# Mutating a nanobody against a TfoX C-terminal domain-containing protein

The surface covered by this nanobody was a mostly helical patch of a bacterial TfoX C-terminal domain-containing protein, where valines, an alanine and a methionine lay among polar and charged side chains. All structures and binding outcomes described here were computed, not measured.

Target sequence: MRNIGPVSRRWLAEVDVYDLADLKQVGVIGTYRMVCAVKGKKVSLNLLWALEGALQEIDCRDLSPECKAELKQLL

Starting nanobody sequence: EVQLVESGGGLVQPGRSLTLSCAASGFLVRLHVMGWYRQAPGKQRELVAAILDSRTYYADSVKGRFTISRDNAKNSIYLQMNSLRPEDTALYYCAADEPGGGRMQYWGQGTQVTVSS

This is the structural model for those sequences.
């Protein structure tokens, strides 16, 4: 998946998210929250941005401030 | 007031089954990551299983033997524990994450499971 490095890929594997299809089925918000629960802490919001960028198939650095604000609202 | 109340613990023989229940009040279980944790004497508390929407997580040590489920109408979660082993002996806690995700914020008092001959 785009934007997802080796460490994040291991975290996602623990919550059964291996590819874009899995991410689409679970959703970005649900994936982020399950990772936080498994890790026992609130992980960096960079993961949330990376997941949304992966879903949209863009560089997560290109996410708009409005998109990021909406994601934080949905948490 | 938020409250989580576990039940269903007990003393059972190896190879037997138990079902743990956790009734929640003060919040909706469907809006949270809900989890079962356990803590054995001298060990750190560990996440055993978690559920959010239709997604589940299981620790490797219980995968295939334990099943977490949720009943939104009863505002409850359950842990079905099959093929119990002595190493499953622990105090089992129900927990819910904080709003927006992160640490588990709400905790029950725990229910003891003892697996022994």
């Amino acid at each position: 998946m785009r934007n997802i490095g080796p460490v994040s890929r291991r975290w996602l594997a623990e919550v059964d998210v291996y590819d874009l299809a899995d991410l689409k089925q679970v959703g970005v918000i649900g994936t982020y929250r399950m990772v936080c629960a498994v890790k026992g802490k609130k992980v960096s919001l960079n993961l949330l941005w990376a997941l949304e960028g992966a879903l949209q198939e863009i560089d997560c650095r290109d996410l708009s401030p409005e998109c990021k604000a909406e994601l934080k609202q949905l948490l | 007031e938020v409250q989580l109340v576990e039940s269903g613990g007990g003393l059972v023989q190896p190879g037997r089954s138990l079902t743990l229940s956790c009734a929640a009040s003060g919040f909706l279980v469907r809006l949270h990551v809900m989890g079962w944790y356990r803590q054995a004497p001298g060990k750190q508390r560990e996440l055993v299983a978690a559920i959010l929407d239709s997604r589940t997580y299981y620790a490797d040590s219980v995968k295939g033997r334990f099943t977490i489920s949720r009943d939104n109408a009863k505002n409850s979660i359950y842990l079905q524990m099959n093929s119990l082993r002595p190493e499953d002996t622990a105090l089992y806690y129900c927990a819910a994450d904080e709003p927006g995700g992160g640490r588990m914020q709400y905790w029950g008092q725990g229910t003891q499971v003892t697996v022994s001959s």

Residues were numbered sequentially along each chain, not by an antibody scheme. At the start, all three of the binder's complementarity-determining loops (CDR1, CDR2 and CDR3) touched the target, as did its framework residue Leu47. Each variant was made from the best design so far and compared with it.

1. Binder Asp97 to Glu lengthened a CDR3 side chain that formed a salt bridge with target Arg33. Predicted affinity fell, and Asp97 stayed. The variant could not be placed reliably on the target. Since the charge was unchanged, the salt bridge may have depended on aspartate's shorter reach.

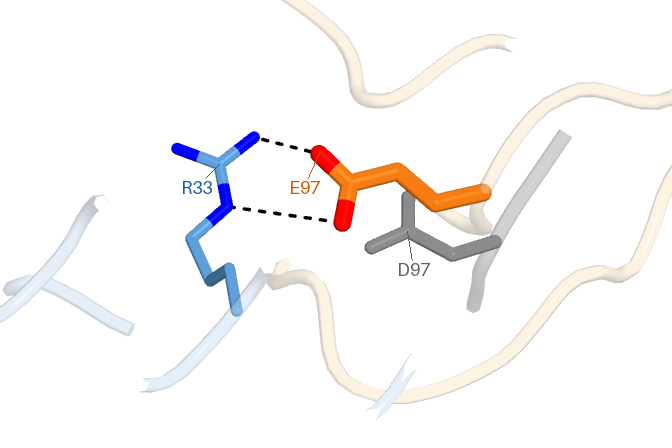
Binder Asp97 to Glu beside target Arg33, with the old side chain gray, the new one orange and the target's residues blue. Throughout, dashed lines are the polar contacts of just the one model drawn; the description keeps to bonds found in a majority of the models.

2. Binder Arg55 to Ala shortened a CDR2 side chain that rested against target Val26. The consequence was greatly strengthened predicted binding, and the mutation was carried forward. Ala55 kept that contact and also reached target Met34. A methyl group probably fitted this nonpolar spot better than a long, charged chain.

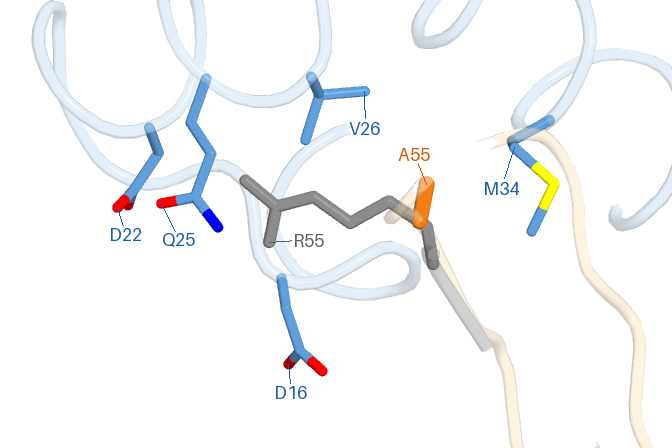
Binder Arg55 to Ala, with target Asp16, Asp22, Gln25, Val26 and Met34.

3. Binder Ser54 to Thr added a methyl group to a CDR2 residue that grazed target Gln25 and Val26. This variant was predicted to bind more tightly than the best design so far and replaced it. Thr54 packed against Gln25, and hydrogen bonds appeared from binder Asp53, Thr56 and Gly102 to target Gln25, Asp16 and Lys41, respectively. Binder Leu31 lost its backbone hydrogen bond to target Arg33. Threonine, which branches at the beta carbon next to the backbone, may have steadied the loop.

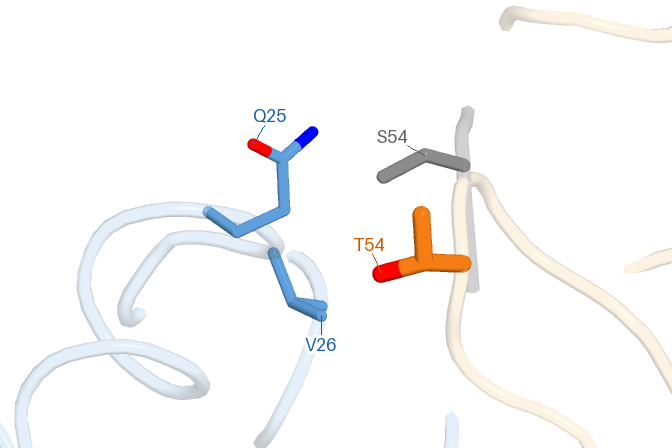
Binder Ser54 to Thr, with target Gln25 and Val26.

4. Binder Ala50 to Trp enlarged a CDR2 residue that lightly touched target Met34. The modelled hold on the target became far looser, so Ala50 stayed. No dependable pose emerged, perhaps because the bulky indole ring had no room between the proteins.

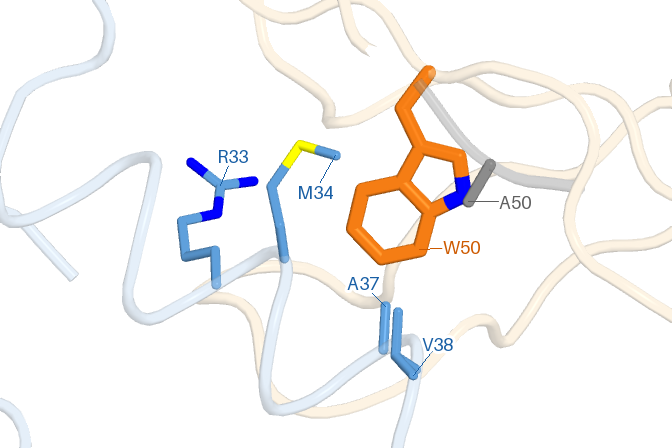
Binder Ala50 to Trp, with target Arg33, Met34, Ala37 and Val38.

5. Binder Gly102 to Asn added a side chain where the CDR3 backbone hydrogen-bonded to the backbone of target Lys41. The resulting sequence was predicted to bind more loosely and was set aside. Asn102 lay against target Lys42 instead, and binder Leu31 regained its bond to target Arg33. Glycine's flexibility may have been needed to pair the backbones.

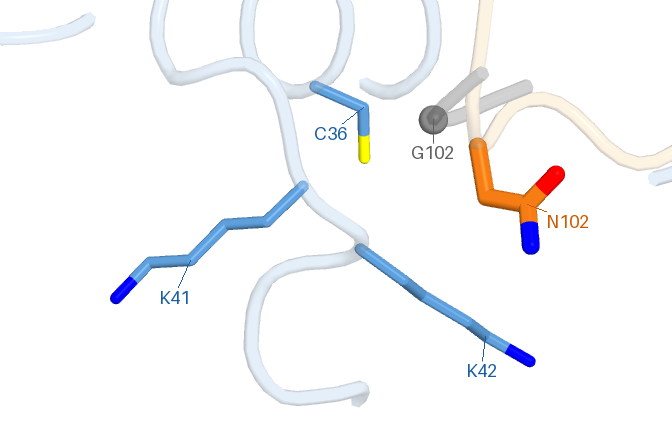
Binder Gly102 to Asn, with target Cys36, Lys41 and Lys42.

6. Binder Asp53 to Asn neutralized a CDR2 side chain that hydrogen-bonded to target Gln25. Computed affinity dropped, and Asp53 was retained. Asn53 bonded to the backbone of target Val26 instead, while binder Thr56 and Gly102 lost their backbone bonds to the target. Unlike a carboxylate, an amide can donate a hydrogen bond, and its new partner may have shifted the loop.

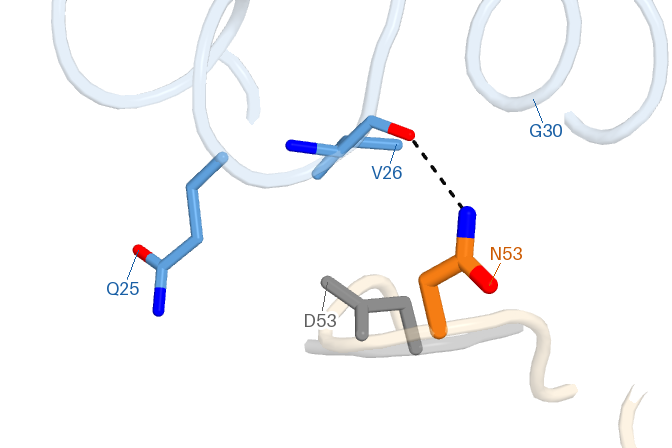
Binder Asp53 to Asn, with target Gln25, Val26 and Gly30.

7. Binder Tyr57 to Asn replaced a CDR2 ring that lay against target Glu14 and Val38. This greatly weakened predicted binding, and Tyr57 stayed. The variant's position on the target was uncertain, but a short amide probably could not replace the ring's broad packing surface.

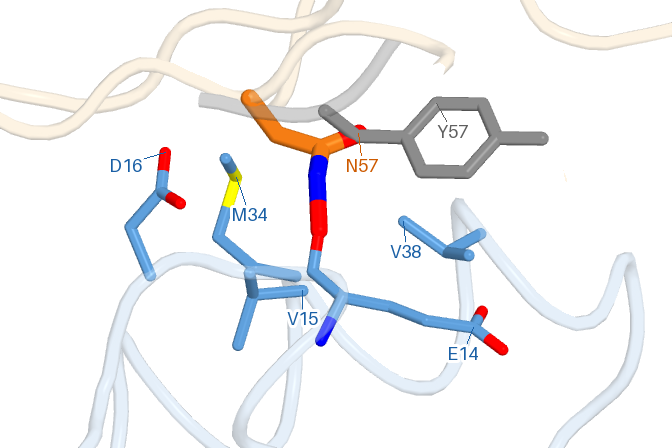
Binder Tyr57 to Asn, with target Glu14, Val15, Asp16, Met34 and Val38.

8. Binder Asp53 to Gly removed the side chain that hydrogen-bonded to target Gln25. The variant was expected to bind more loosely than the best design so far and was dropped. Gly53 made no consistent contact, and the backbone bonds from binder Thr56 and Gly102 disappeared, although that from Leu31 returned. Both replacements of Asp53 thus suggested that its bond to Gln25 helped position the binder.

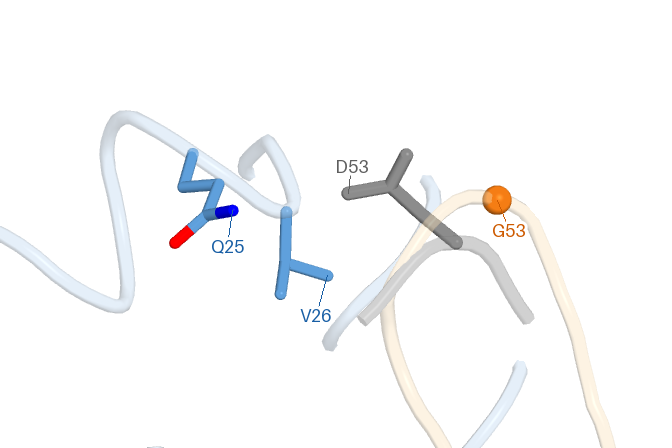
Binder Asp53 to Gly, with target Gln25 and Val26.

9. Binder Thr56 to Asn changed a CDR2 residue that hydrogen-bonded to target Asp16 through both backbone and side chain. The predicted hold loosened sharply, and Thr56 stayed. Asn56 only brushed target Glu14, Val15, Asp16 and Met34. Binder Asp53 and Gly102 lost their hydrogen bonds, while Leu31 regained its own. The loss of either threonine's bonds or its branched shape could have been responsible.

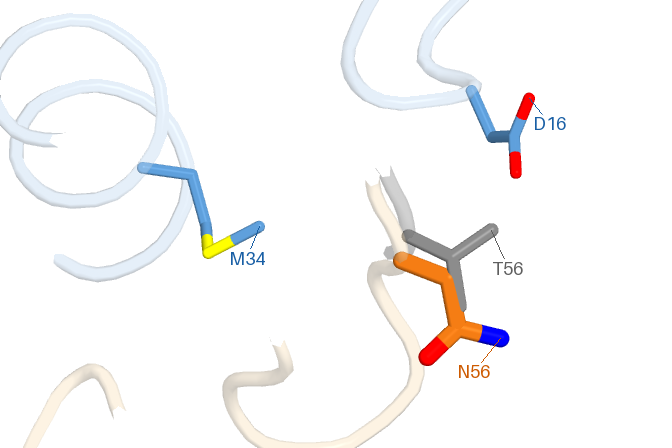
Binder Thr56 to Asn, with target Asp16 and Met34.

10. Binder Ala55 to Arg put the starting residue back where alanine packed against target Val26 and Met34. This sequence bound far more loosely in the prediction, so Ala55 remained. Arg55 touched target Val26 and Asp16 and hydrogen-bonded to the latter's backbone, and binder Leu31 recovered its bond. However, binder Asp53, Thr54 and Thr56 each lost a contact, suggesting that arginine was accommodated at its neighbors' expense.

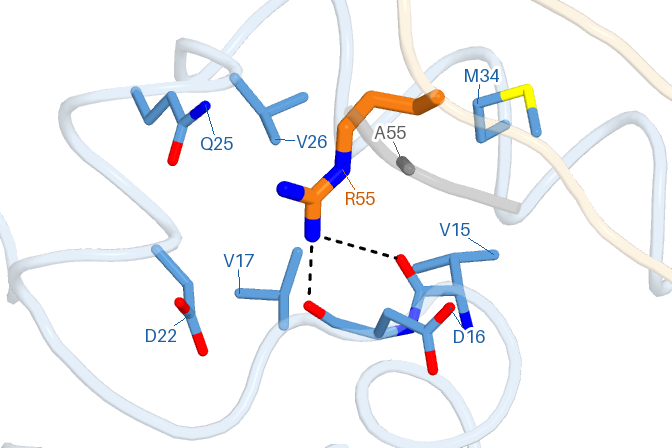
Binder Ala55 to Arg, with target residues including Asp16, Gln25, Val26 and Met34.

11. Binder Thr56 to Ile put a nonpolar residue in place of one that hydrogen-bonded twice to target Asp16. Predicted affinity improved, and the mutation was carried forward. Ile56 made neither bond and only skimmed target Glu14, Val15, Asp16 and Met34, so the contacts did not explain the gain. Isoleucine shares threonine's beta branch, which asparagine lacks, so shape may have mattered more here than hydrogen bonding.

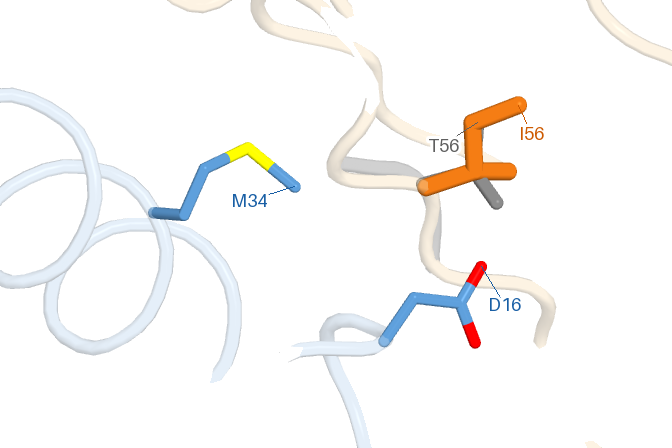
Binder Thr56 to Ile, with target Asp16 and Met34.

12. Binder Leu52 to Thr shortened a CDR2 side chain that covered target Gly30 and Met34. The result was much weaker computed binding, and Leu52 was kept. Thr52 scarcely reached Met34, and binder Asp53 and Thr54 let go of target Gln25. New contacts from binder Thr54 to target Val26 and from binder Tyr57 to Met34 did not compensate. Leucine probably filled the space over Gly30, which has no side chain to occupy it.

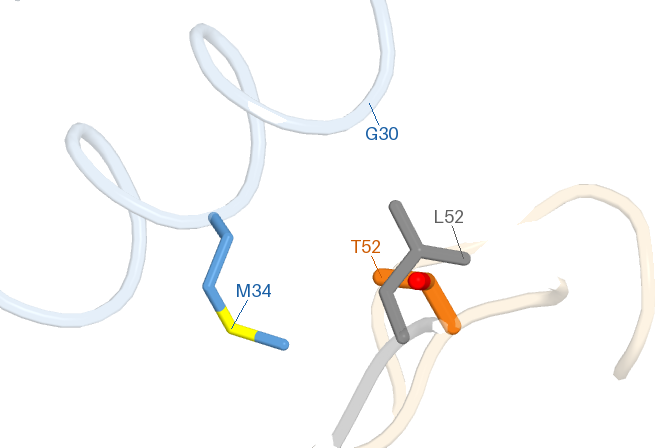
Binder Leu52 to Thr, with target Gly30 and Met34.

13. Binder Thr54 to Ser removed a methyl group from a residue packed against target Gln25. Binding was predicted to be looser than for the best design so far, and Thr54 stayed. Ser54 still touched Gln25, but binder Asp53 lost both its bond and its packing there. The methyl therefore seemed to act indirectly, by positioning the neighboring residue.

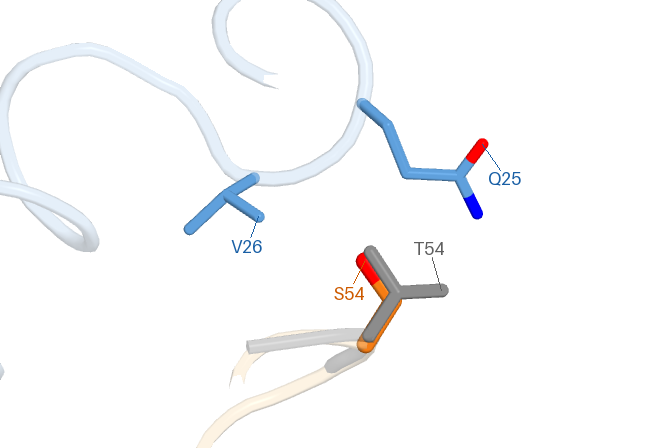
Binder Thr54 to Ser, with target Gln25 and Val26.

14. Binder His32 to Gln altered a CDR1 residue in marginal contact with target Arg33. The modelled hold was about the same, and His32 remained. Gln32 did form a hydrogen bond to Arg33, but the cost of shedding water and fixing a flexible side chain may have offset it.

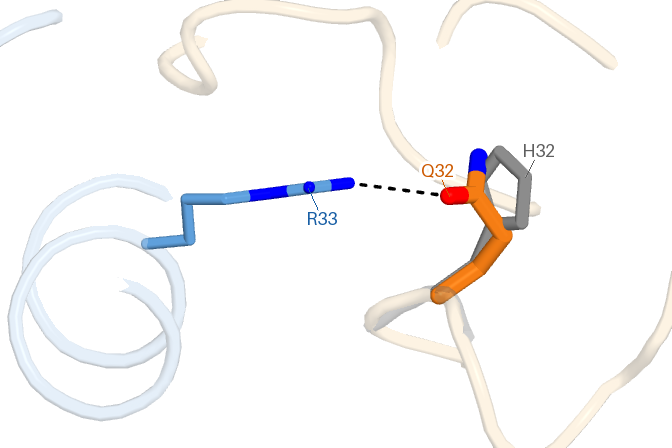
Binder His32 to Gln, with target Arg33.

15. Binder Ile56 to Phe placed a ring where isoleucine skimmed target Glu14, Val15, Asp16 and Met34. The new sequence was predicted to bind more loosely and was discarded. Phe56 touched the same residues just as lightly, while binder Asp53 came away from target Gln25 and binder Leu31 regained its bond. A larger residue without a beta branch may have altered the loop's shape.

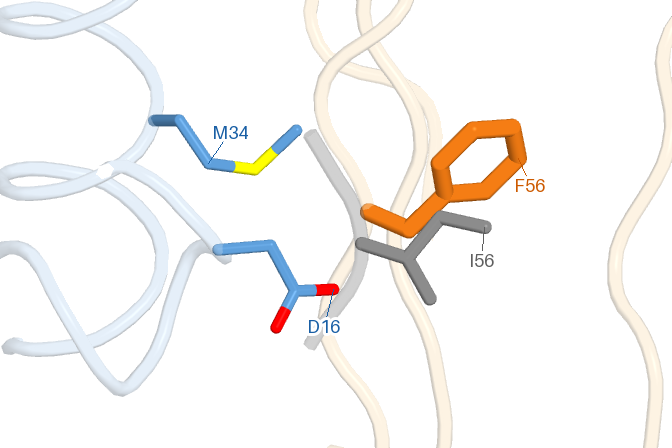
Binder Ile56 to Phe, with target Asp16 and Met34.

16. Binder Ala55 to Arg, now next to Ile56, again replaced the methyl lying against target Val26 and Met34. Predicted affinity fell steeply, and Ala55 stayed. Arg55 touched Val26 and hydrogen-bonded to the backbones of target Asp16 and Asp22. Meanwhile, binder Ala50 lost its packing against Met34, and binder Asp53 parted from target Gln25. Arginine's bulk again seemed to cost more than its bonds repaid.

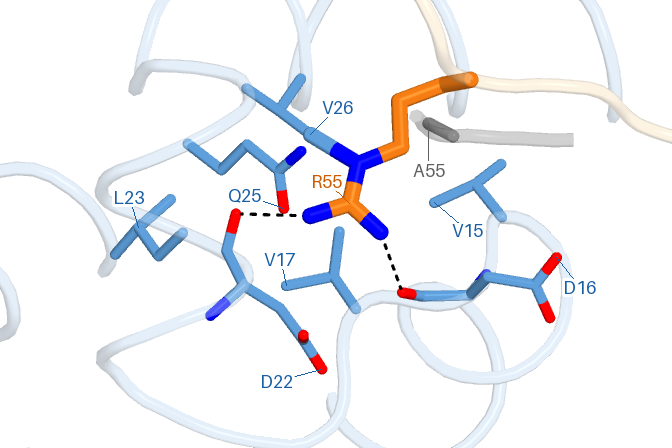
Binder Ala55 to Arg, with target residues including Asp16, Asp22, Gln25 and Val26.

17. Binder Thr54 to Gly removed a side chain that rested on target Gln25. This weakened modelled binding severely, so Thr54 was retained. Gly54 merely grazed target Val26, and binder Asp53 lost its contacts with Gln25, though the bond from binder Leu31 returned. The order of threonine, then serine, then glycine was consistent with a preference for a less flexible loop.

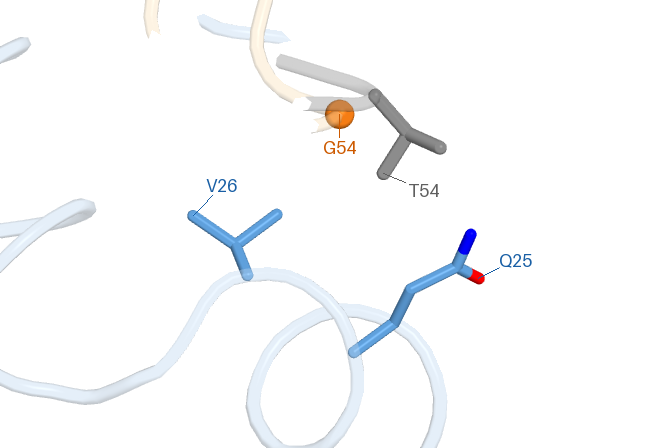
Binder Thr54 to Gly, with target Gln25 and Val26.

18. Binder Ala55 to Ile enlarged the nonpolar group facing target Val26 and Met34. The variant was computed to bind less tightly than the best design so far and was not kept. Ile55 added target Gly30 to those contacts, and binder Leu31 regained its bond. However, binder Leu52 lost its packing against Met34, and binder Asp53 left target Gln25. Since an uncharged replacement also fared worse, size appeared to be a limit here.

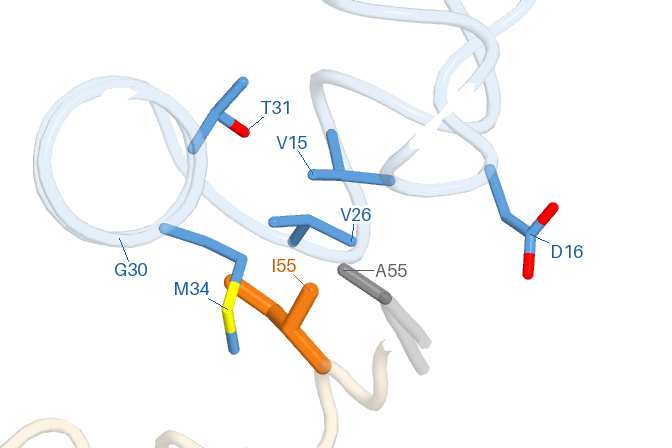
Binder Ala55 to Ile, with target residues including Val26, Gly30 and Met34.

19. Binder Ile56 to Tyr introduced a hydroxyl-bearing ring where isoleucine lightly touched target Glu14, Val15, Asp16 and Met34. The predicted hold became much looser, and Ile56 stayed. Tyr56 brushed only Val15 and Met34, and binder Asp53 again lost target Gln25. The ring probably disturbed the loop as phenylalanine had, though the contacts did not clearly explain the larger penalty.

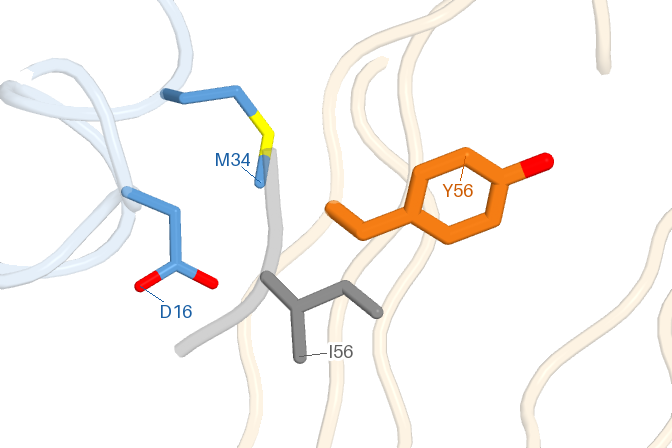
Binder Ile56 to Tyr, with target Asp16 and Met34.

The best design overall carried three CDR2 mutations: Ser54 to Thr, Arg55 to Ala and Thr56 to Ile. It was predicted to bind far better than the starting nanobody, and its interface was modelled with confidence.

Final nanobody sequence: EVQLVESGGGLVQPGRSLTLSCAASGFLVRLHVMGWYRQAPGKQRELVAAILDTAIYYADSVKGRFTISRDNAKNSIYLQMNSLRPEDTALYYCAADEPGGGRMQYWGQGTQVTVSS

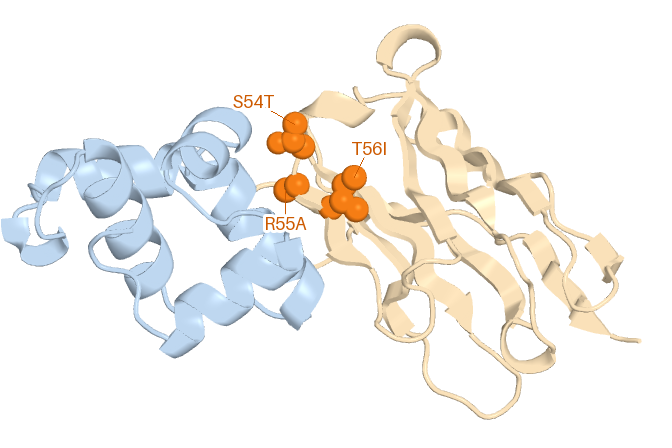
The whole final complex, with the target pale blue, the binder pale orange and the side chains that differ from the start as orange spheres.

Against this target, the predictions favored a nonpolar center with polar contacts around it. Binder Val33, Ala50, Leu52 and Ala55 gathered on target Met34, while binder Leu47 and Tyr57 covered target Val38. Among the residues tried, this arrangement preferred small alanines at binder positions 50 and 55, leucine's reach at 52 and an aromatic ring at 57. Aspartate was favored at binder positions 53 and 97, facing target Gln25 and Arg33, respectively. So were beta-branched residues at 54 (threonine) and 56 (isoleucine), and glycine at 102. The predictions argued against bulk at 50 or 55, rings or asparagine at 56, smaller residues at 52, 54 or 57, and new contacts that came at the cost of the bond between binder Asp53 and target Gln25.